Engineer: A tryptophan sits in a helix at the binding site of our target, a DUF932 domain-containing protein. The binder is a nanobody, and both chains are numbered sequentially.

Target: MPKWLVRLEGEKFDLEDLPSLLCSPKHTVIEEDGLYYLESSDFDSLGSAYEVREHAIAIIKMLNGAMKLYIPSFRGVYEGGVTMIEEDGRRHHYVYLEGSIELRSKVSANLTVTTSNNTQQTDSLPSTIESWISLAKADTAVADALHFFRENTWISLYKVYEIISGDVGGQQAIIKKGWATKHSLSRFTQTAQSKAALGDLARHAANKFKPPAQPMSIQEAESLVRGIMLSWLSSKT

Starting nanobody: QVQLVESGGGLVQAEGSLRLSCLVSGDTSNAVIMGWYRQAPGKQREFVARINKKGILSYADSVRGRFTISKDNSKKTLYLQMGSLQPEDTAVYYCRLILLGEYWGQGTQVTVSS

Predicted complex (target, then binder):
């Protein structure tokens, strides 16, 4: 049975945290010679590099959302190729060009993959990141919220709020649970609706919607929505 | 509220030693990663050393064997013992904590003279 690794690419600062935050049998990030690789038990049932790549892209999307929620400065990682390791240790590398041609030249490299040092972890308890990925796999509302939160636009933050509000029984439920104050939610929704109306106004010219007296910055909105999201995810576990 | 305060920096000659301390205030019982980073003039901030919640240590290749990270939970202090210092180790050293978000100290200057 071959082993599958998926290369992760991105800023080194972002990549360096992943081995410590994803180190369970379900999902592991390993570092080898300055390169970072995703392992997943989900790959064990897949039969091709293409299938592994498509599945890894889905995992990475959820990972990016979870990491952005966990560490607000996180910028994101992306798939950088697939490696198949035969039982005898031989490697086959599959490289995909951005949205174009799959170059599946079979490249055999006799590289011994050595997991760096004694960093093998056998923790049965999932990390916070792992738990959020598992929730996203089981609940499309969670997957969508993580995705939209990472986009970090007024429209996407408002969509996150709408998803959570719909899940828990409305704005009043959020306030009653203590996840946000009525004042902060009013500032957020008025500002978000004003930003959306201004976009429509550019196309229609007749919209008389005006900004609130105390508009919320995008940074304040992200912080508010992040706090609500953290509380919401905690309530699901 | 979590706050990190570094200390122990200073001027030292090549081959010398320093011990940096990072005093942590606030509730950090759930910290996942504690670490040290550094930034030399005109360069990007870079990883130096880290300890995770399970006590697993990691080091940048450039400092492995010379630097030792440790923590004292009773004193809420993270340490970086730096030995065999070289001029290339000159930087501002930052303490970093990952605890549902990230927290940074203000930095402490380490200067290694030749």
């Amino acid at each position: 049975m071959p082993k599958w690794l998926v290369r992760l690419e991105g800023e080194k600062f972002d990549l360096e945290d992943l081995p410590s935050l994803l180190c369970s049998p379900k999902h592991t990030v390993i570092e080898e010679d300055g390169l970072y690789y995703l392992e997943s038990s989900d790959f064990d049932s897949l039969g091709s590099a293409y299938e592994v790549r498509e599945h890894a892209i889905a995992i990475i999307k959820m990972l990016n959302g979870a990491m952005k929620l966990y560490i607000p400065s996180f910028r994101g990682v992306y798939e950088g190729g697939v490696t198949m390791i035969e039982e005898d240790g031989r490697r086959h590398h599959y490289v995909y060009l951005e949205g174009s041609i799959e170059l599946r030249s079979k490249v055999s490299a006799n590289l011994t993959v050595t997991t760096s040092n004694n960093t093998q972890q056998t923790d049965s308890l999932p990390s916070t990141i792992e738990s959020w990925i598992s929730l996203a796999k089981a609940d499309t509302a969670v997957a969508d919220a993580l995705h939209f939160f990472r986009e970090n636009t007024w429209i996407s933050l408002y969509k996150v709020y709408e998803i959570i509000s719909g899940d828990v029984g409305g704005q009043q439920a959020i306030i009653k649970k203590g996840w946000a104050t009525k004042h902060s939610l009013s500032r957020f929704t008025q500002t978000a609706q004003s930003k959306a109306a201004l976009g429509d106004l550019a196309r229609h010219a007749a919209n008389k919607f005006k900004p609130p007296a105390q508009p919320m910055s995008i940074q304040e909105a992200e912080s508010l929505v992040r706090g609500i999201m953290l509380s919401w995810l905690s309530s699901k576990t | 509220q979590v706050q990190l305060v570094e200390s122990g920096g200073g001027l030292v000659q090549a081959e010398g030693s320093l011990r940096l301390s990072c005093l942590v205030s606030g509730d950090t019982s759930n910290a996942v990663i504690m670490g040290w980073y550094r930034q030399a003039p005109g360069k990007q901030r870079e990883f130096v050393a880290r300890i995770n919640k399970k006590g697993i240590l990691s080091y940048a290749d450039s400092v492995r064997g010379r630097f030792t990270i440790s923590k004292d939970n009773s004193k809420k202090t993270l340490y970086l013992q730096m030995g065999s210092l070289q001029p290339e180790d000159t930087a501002v050293y930052y303490c970093r904590l990952i605890l549902l978000g990230e927290y940074w100290g203000q930095g402490t200057q380490v200067t290694v003279s030749s």

Where do they meet?

Analyst: The binder's CDR3 lies against that tryptophan, W132, and the target's Y70, I71 and L230. CDR1, CDR2 and nearby framework residues cover the target helix bearing E16, D17, S20 and L21. Every structure and binding effect here comes from computation, not experiment.

Engineer: Each candidate is compared with the template, our best design so far. Do V32R and G101R together compromise binding?

Analyst: Yes, predicted binding falls sharply, with no reliable pose. In the template, CDR1's V32 rests on the target's L21, and CDR3's G101 makes a backbone-to-backbone hydrogen bond with the target's Y70. Long, charged arginines may fit poorly there, but either could be responsible.

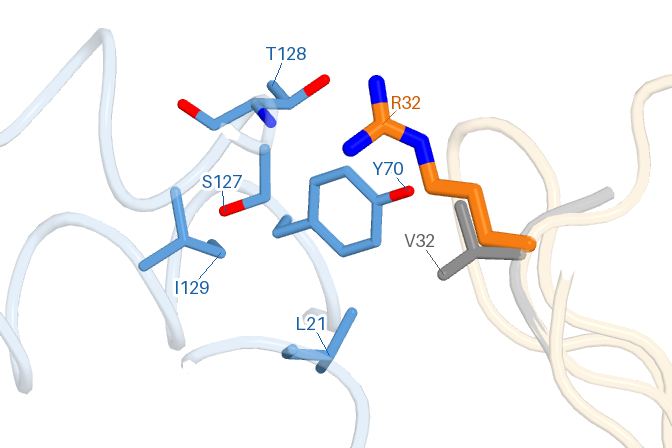
V32R overlaid on the earlier pose near target L21, Y70 and S127, with the old side chain gray, the new orange and target residues blue. The close-ups each come from a single predicted structure, whose polar contacts are dashed; only those that persist from model to model count as bonds in the text.

Engineer: Is the candidate with I33N and I98V predicted to bind more strongly?

Analyst: Yes, it appears to, and it becomes the template. In CDR1, I33 leans on the target's S20, whereas the polar N33 hydrogen-bonds to both S20 and D17. In CDR3, the shorter V98 keeps the target's I71 but loses Y70, while the binder's L100 gains a backbone hydrogen bond to Y70. Neither swap can take sole credit.

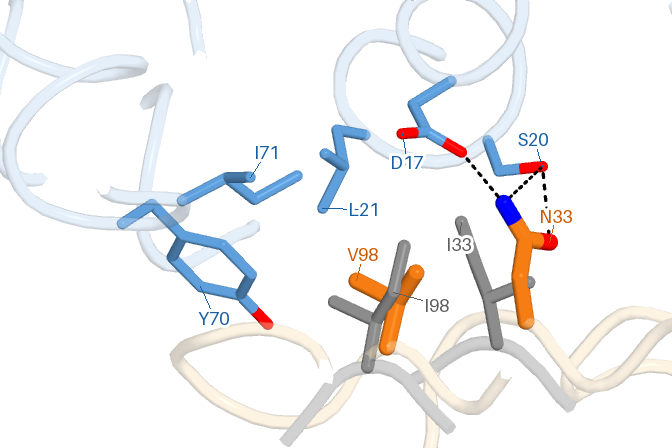
I33N and I98V beside target D17, S20, Y70 and I71.

Engineer: What verdict would you give V32I, I56P and G101Y?

Analyst: Strongly unfavourable; predicted binding drops and no convincing pose emerges. The template's V32 touches the target's S20 and L21, while I56 in CDR2 has no consistent partner. Tyrosine might crowd the backbone bond at 101, or proline might distort CDR2, but the effects are inseparable.

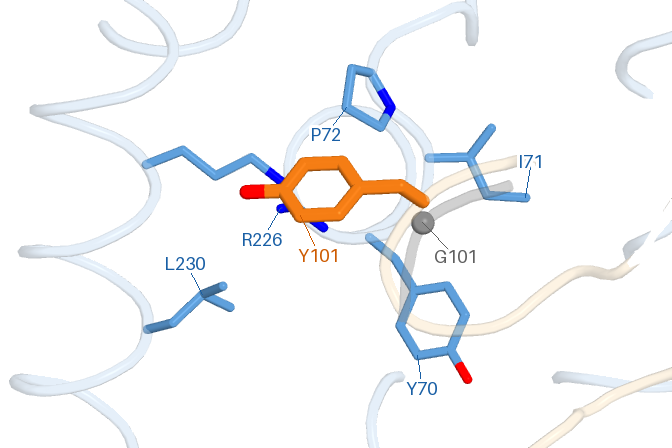
G101Y overlaid on the earlier pose near target Y70, P72 and R226.

Engineer: Do N33I, K54R and L99Q compromise recognition of the target?

Analyst: No, predicted recognition improves, and all three enter the template. The restored I33 trades hydrogen bonds for packing against the target's D17 and S20. In CDR2, K54 only grazes the target's T122, whereas R54 lies against C23 and forms a salt bridge with D123. CDR3 position 99 just brushes the target's Y70 either way. Arginine's reach plausibly helps, though it isn't tested alone.

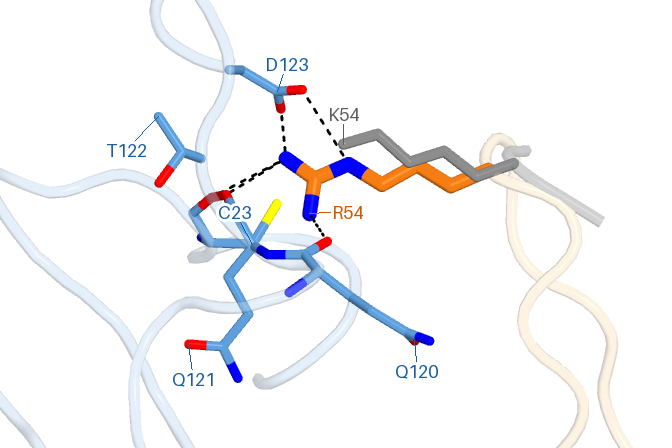
K54R beside target C23, T122 and D123.

Engineer: Do I56H, R96Y and G101T weaken binding relative to that template?

Analyst: Yes, severely in the prediction, which finds no dependable pose. I56 has no steady contact to lose, but CDR3's R96 lies on the target's F13 and pairs with D17, a salt bridge tyrosine cannot make. Branched threonine might also strain the backbone at 101. The cause remains open.

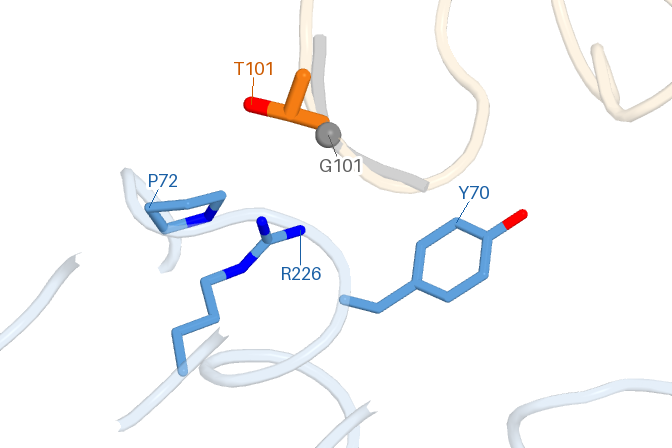
G101T overlaid on the earlier pose near target Y70, P72 and R226.

Engineer: Is the R50Y and E102D candidate predicted to bind more strongly?

Analyst: No, far more weakly, and its placement is uncertain. In the template, CDR2's R50 rests against the target's E16 and hydrogen-bonds to its backbone. CDR3's E102 touches the target's I71 and hydrogen-bonds to S73. A rigid ring and a shorter acid could each miss those partners.

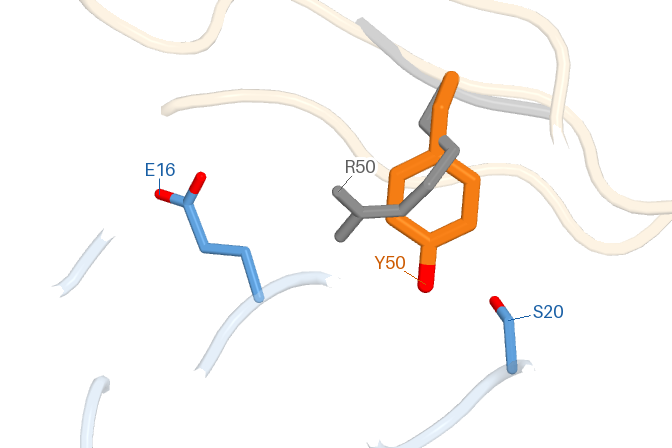
R50Y overlaid on the earlier pose near target E16 and S20.

Engineer: What is your verdict on R50T with G101P?

Analyst: Very unfavourable; modelled binding goes down, without a trustworthy pose. Threonine is probably too short to reach the target's E16 as R50 does. Proline lacks an amide hydrogen and restricts the backbone, which could disrupt the bond between 101 and the target's Y70.

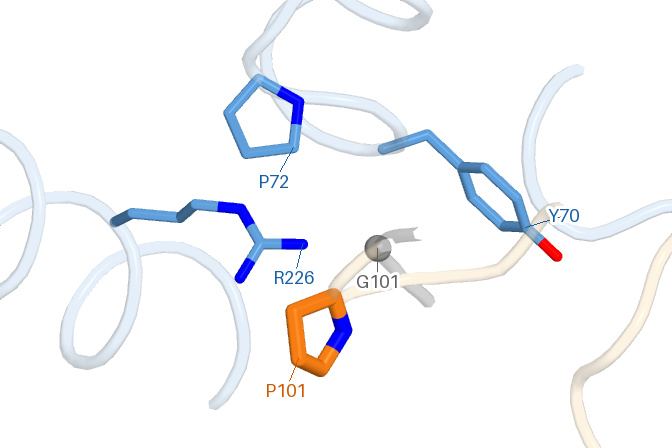
G101P overlaid on the earlier pose near target Y70, P72 and R226.

Engineer: Does L100F alone compromise recognition?

Analyst: Yes, predicted recognition suffers badly. Like leucine, F100 sits against the target's Y70, W132 and L230, and its backbone even hydrogen-bonds to Y70 and R226. Meanwhile, the binder's E102 loses its packing on the target's I71. These contacts don't explain so large a loss; perhaps the ring is too bulky for this hydrophobic patch.

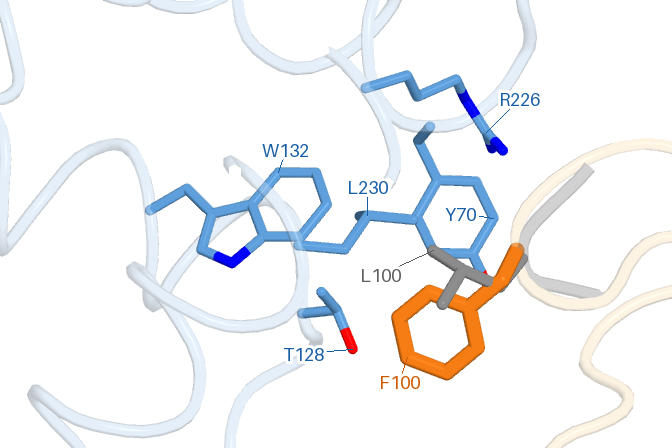
L100F among target Y70, W132, R226 and L230.

Engineer: Does R50N with E102Q compromise binding?

Analyst: Yes, heavily, according to the prediction. N50 loses arginine's hydrogen bond to the target's E16 and only skims that helix. Q102 keeps the bond to the target's S73 but leaves I71. New hydrogen bonds from the binder's N30 and N52 don't compensate. I suspect the loss of arginine's length and charge beside an acidic helix, though two swaps are involved.

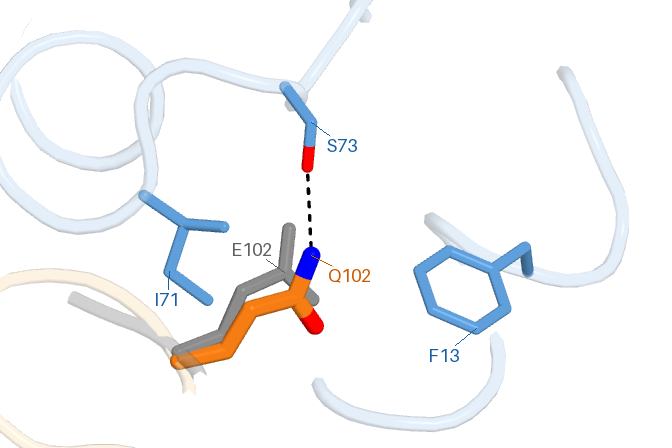
E102Q beside target F13, I71 and S73.

Engineer: Is the I33R candidate expected to bind more strongly?

Analyst: No, it appears to bind much more weakly. R33 gains a salt bridge with the target's D17 but gives up isoleucine's packing on S20. Since isoleucine and asparagine both appear in improved designs, this spot may need a compact side chain. Arginine could also repel the binder's R96, which already pairs with D17.

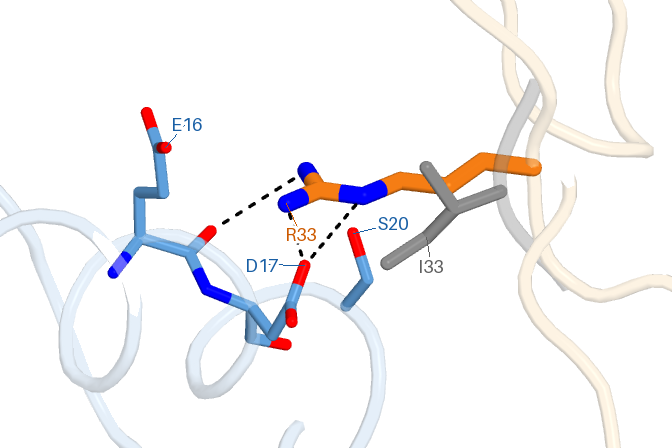
I33R beside target E16, D17 and S20.

Engineer: What verdict would you give N52D?

Analyst: Favourable; predicted binding goes up, and the swap joins the template. In CDR2, N52 hardly reaches the target's S20, while D52 packs against it and forms a hydrogen bond. A carboxylate is a good acceptor for a serine hydroxyl, which may explain the gain. The binder's V98 also picks up the target's Y70.

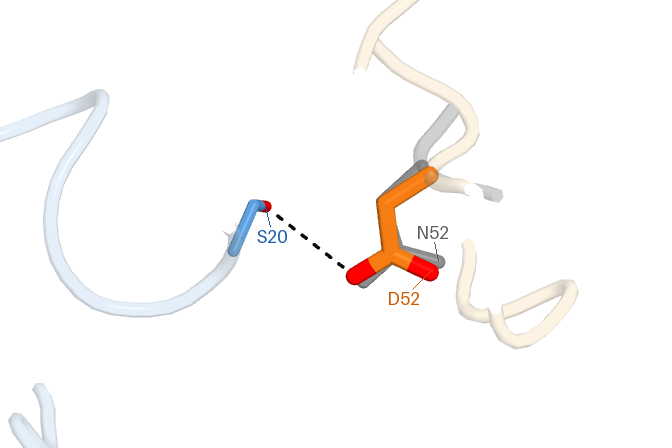
N52D beside target S20.

Engineer: Does E102D by itself compromise recognition?

Analyst: No, predicted recognition is essentially unaffected, and the template keeps E102. The shorter aspartate loses the hydrogen bond to the target's S73, so that bond seems dispensable. This points to R50Y as the likelier problem in the earlier pair, although the template has since changed.

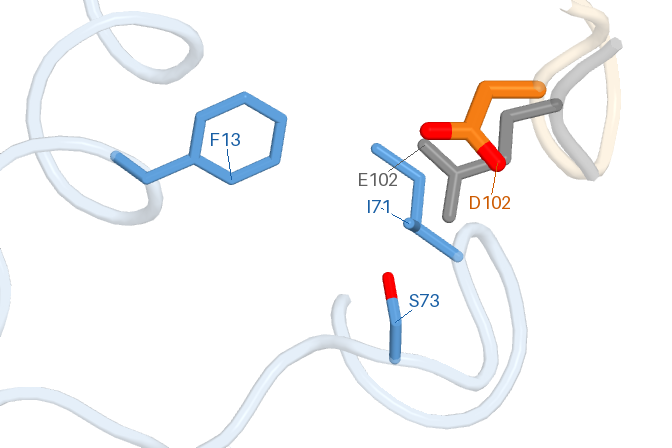
E102D beside target F13, I71 and S73.

Engineer: Does G101N compromise binding?

Analyst: No, it roughly matches the template in the prediction, so glycine stays. N101 preserves the backbone hydrogen bond with the target's Y70. Asparagine can adopt backbone angles otherwise typical of glycine, which may be why it fits. The other replacements at 101 all come with additional swaps, so their individual effects are unknown.

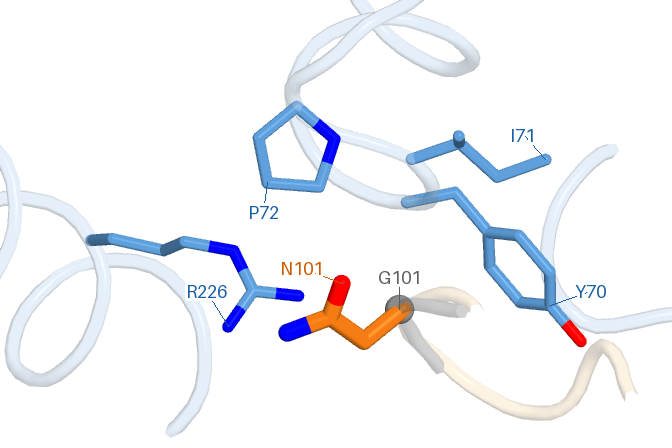
G101N beside target Y70, I71, P72 and R226.

Engineer: Is the candidate with L100W and E102I predicted to bind more strongly?

Analyst: No, far more weakly. W100 keeps the target's Y70, W132 and L230 and adds T128, but loses leucine's backbone bond to Y70. I102 exchanges the hydrogen bond to the target's S73 for packing on I71. Given the phenylalanine result, bulk at 100 is my suspect, though I102 may contribute.

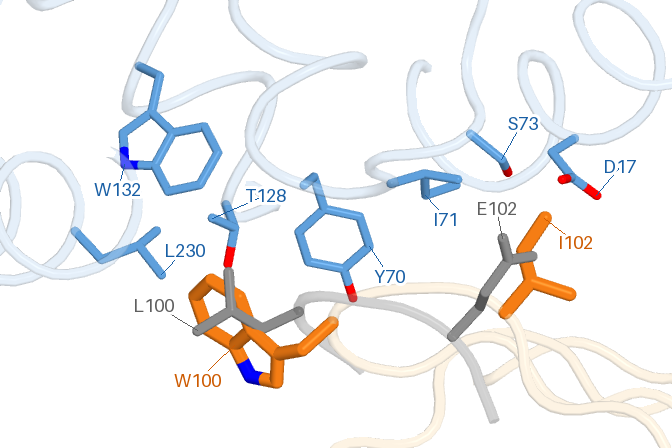
L100W and E102I near target Y70, I71, S73, T128 and W132.

Engineer: What verdict would you give L100V?

Analyst: Neutral; predicted binding is about flat, and leucine stays. V100 still touches the target's Y70 and L230, but loses W132 and the backbone bond to Y70. Losing that bond therefore seems unlikely to explain the tryptophan result. The patch apparently tolerates a smaller side chain more readily than a larger one.

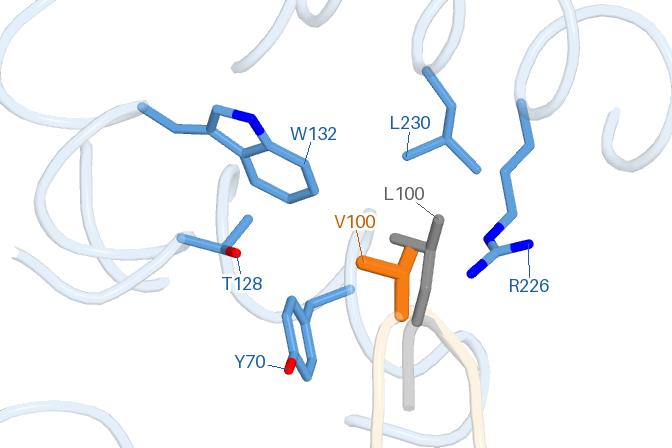
L100V among target Y70, W132 and L230.

Engineer: Which design is best overall?

Analyst: The template carrying N52D, K54R, I98V and L99Q, with isoleucine back at 33. It has a confidently modelled interface and is predicted to bind far better than the start.

Final nanobody: QVQLVESGGGLVQAEGSLRLSCLVSGDTSNAVIMGWYRQAPGKQREFVARIDKRGILSYADSVRGRFTISKDNSKKTLYLQMGSLQPEDTAVYYCRLVQLGEYWGQGTQVTVSS

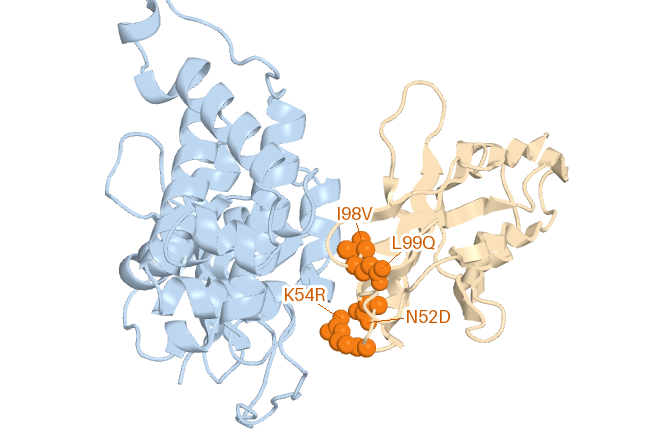
The final complex, with the target pale blue, the binder pale orange and side chains that differ from the start as orange spheres.

Engineer: So what does this target want from a binder?

Analyst: Around the target's Y70, I71, W132 and L230, the predictions favor modest aliphatic side chains: valine at binder position 98 and leucine or valine at 100. Glycine or asparagine at 101 preserves the backbone bond to Y70, while 102 accepts either acid.

Along the target's helix from E16 to L21, they favor aspartate at 52 for S20, a compact residue at 33, and keeping V32 against L21. The best design also retains R50 for E16's backbone and R96 for D17, and sets R54 against C23, though evidence for those arginines and V32 comes only from combined swaps.

The predictions argue against aromatic bulk at 100, arginine at 33 and, less certainly, replacing R50 or putting bulky, branched or proline residues at 101. An added salt bridge or hydrogen bond seems worth little if the side chain doesn't fit.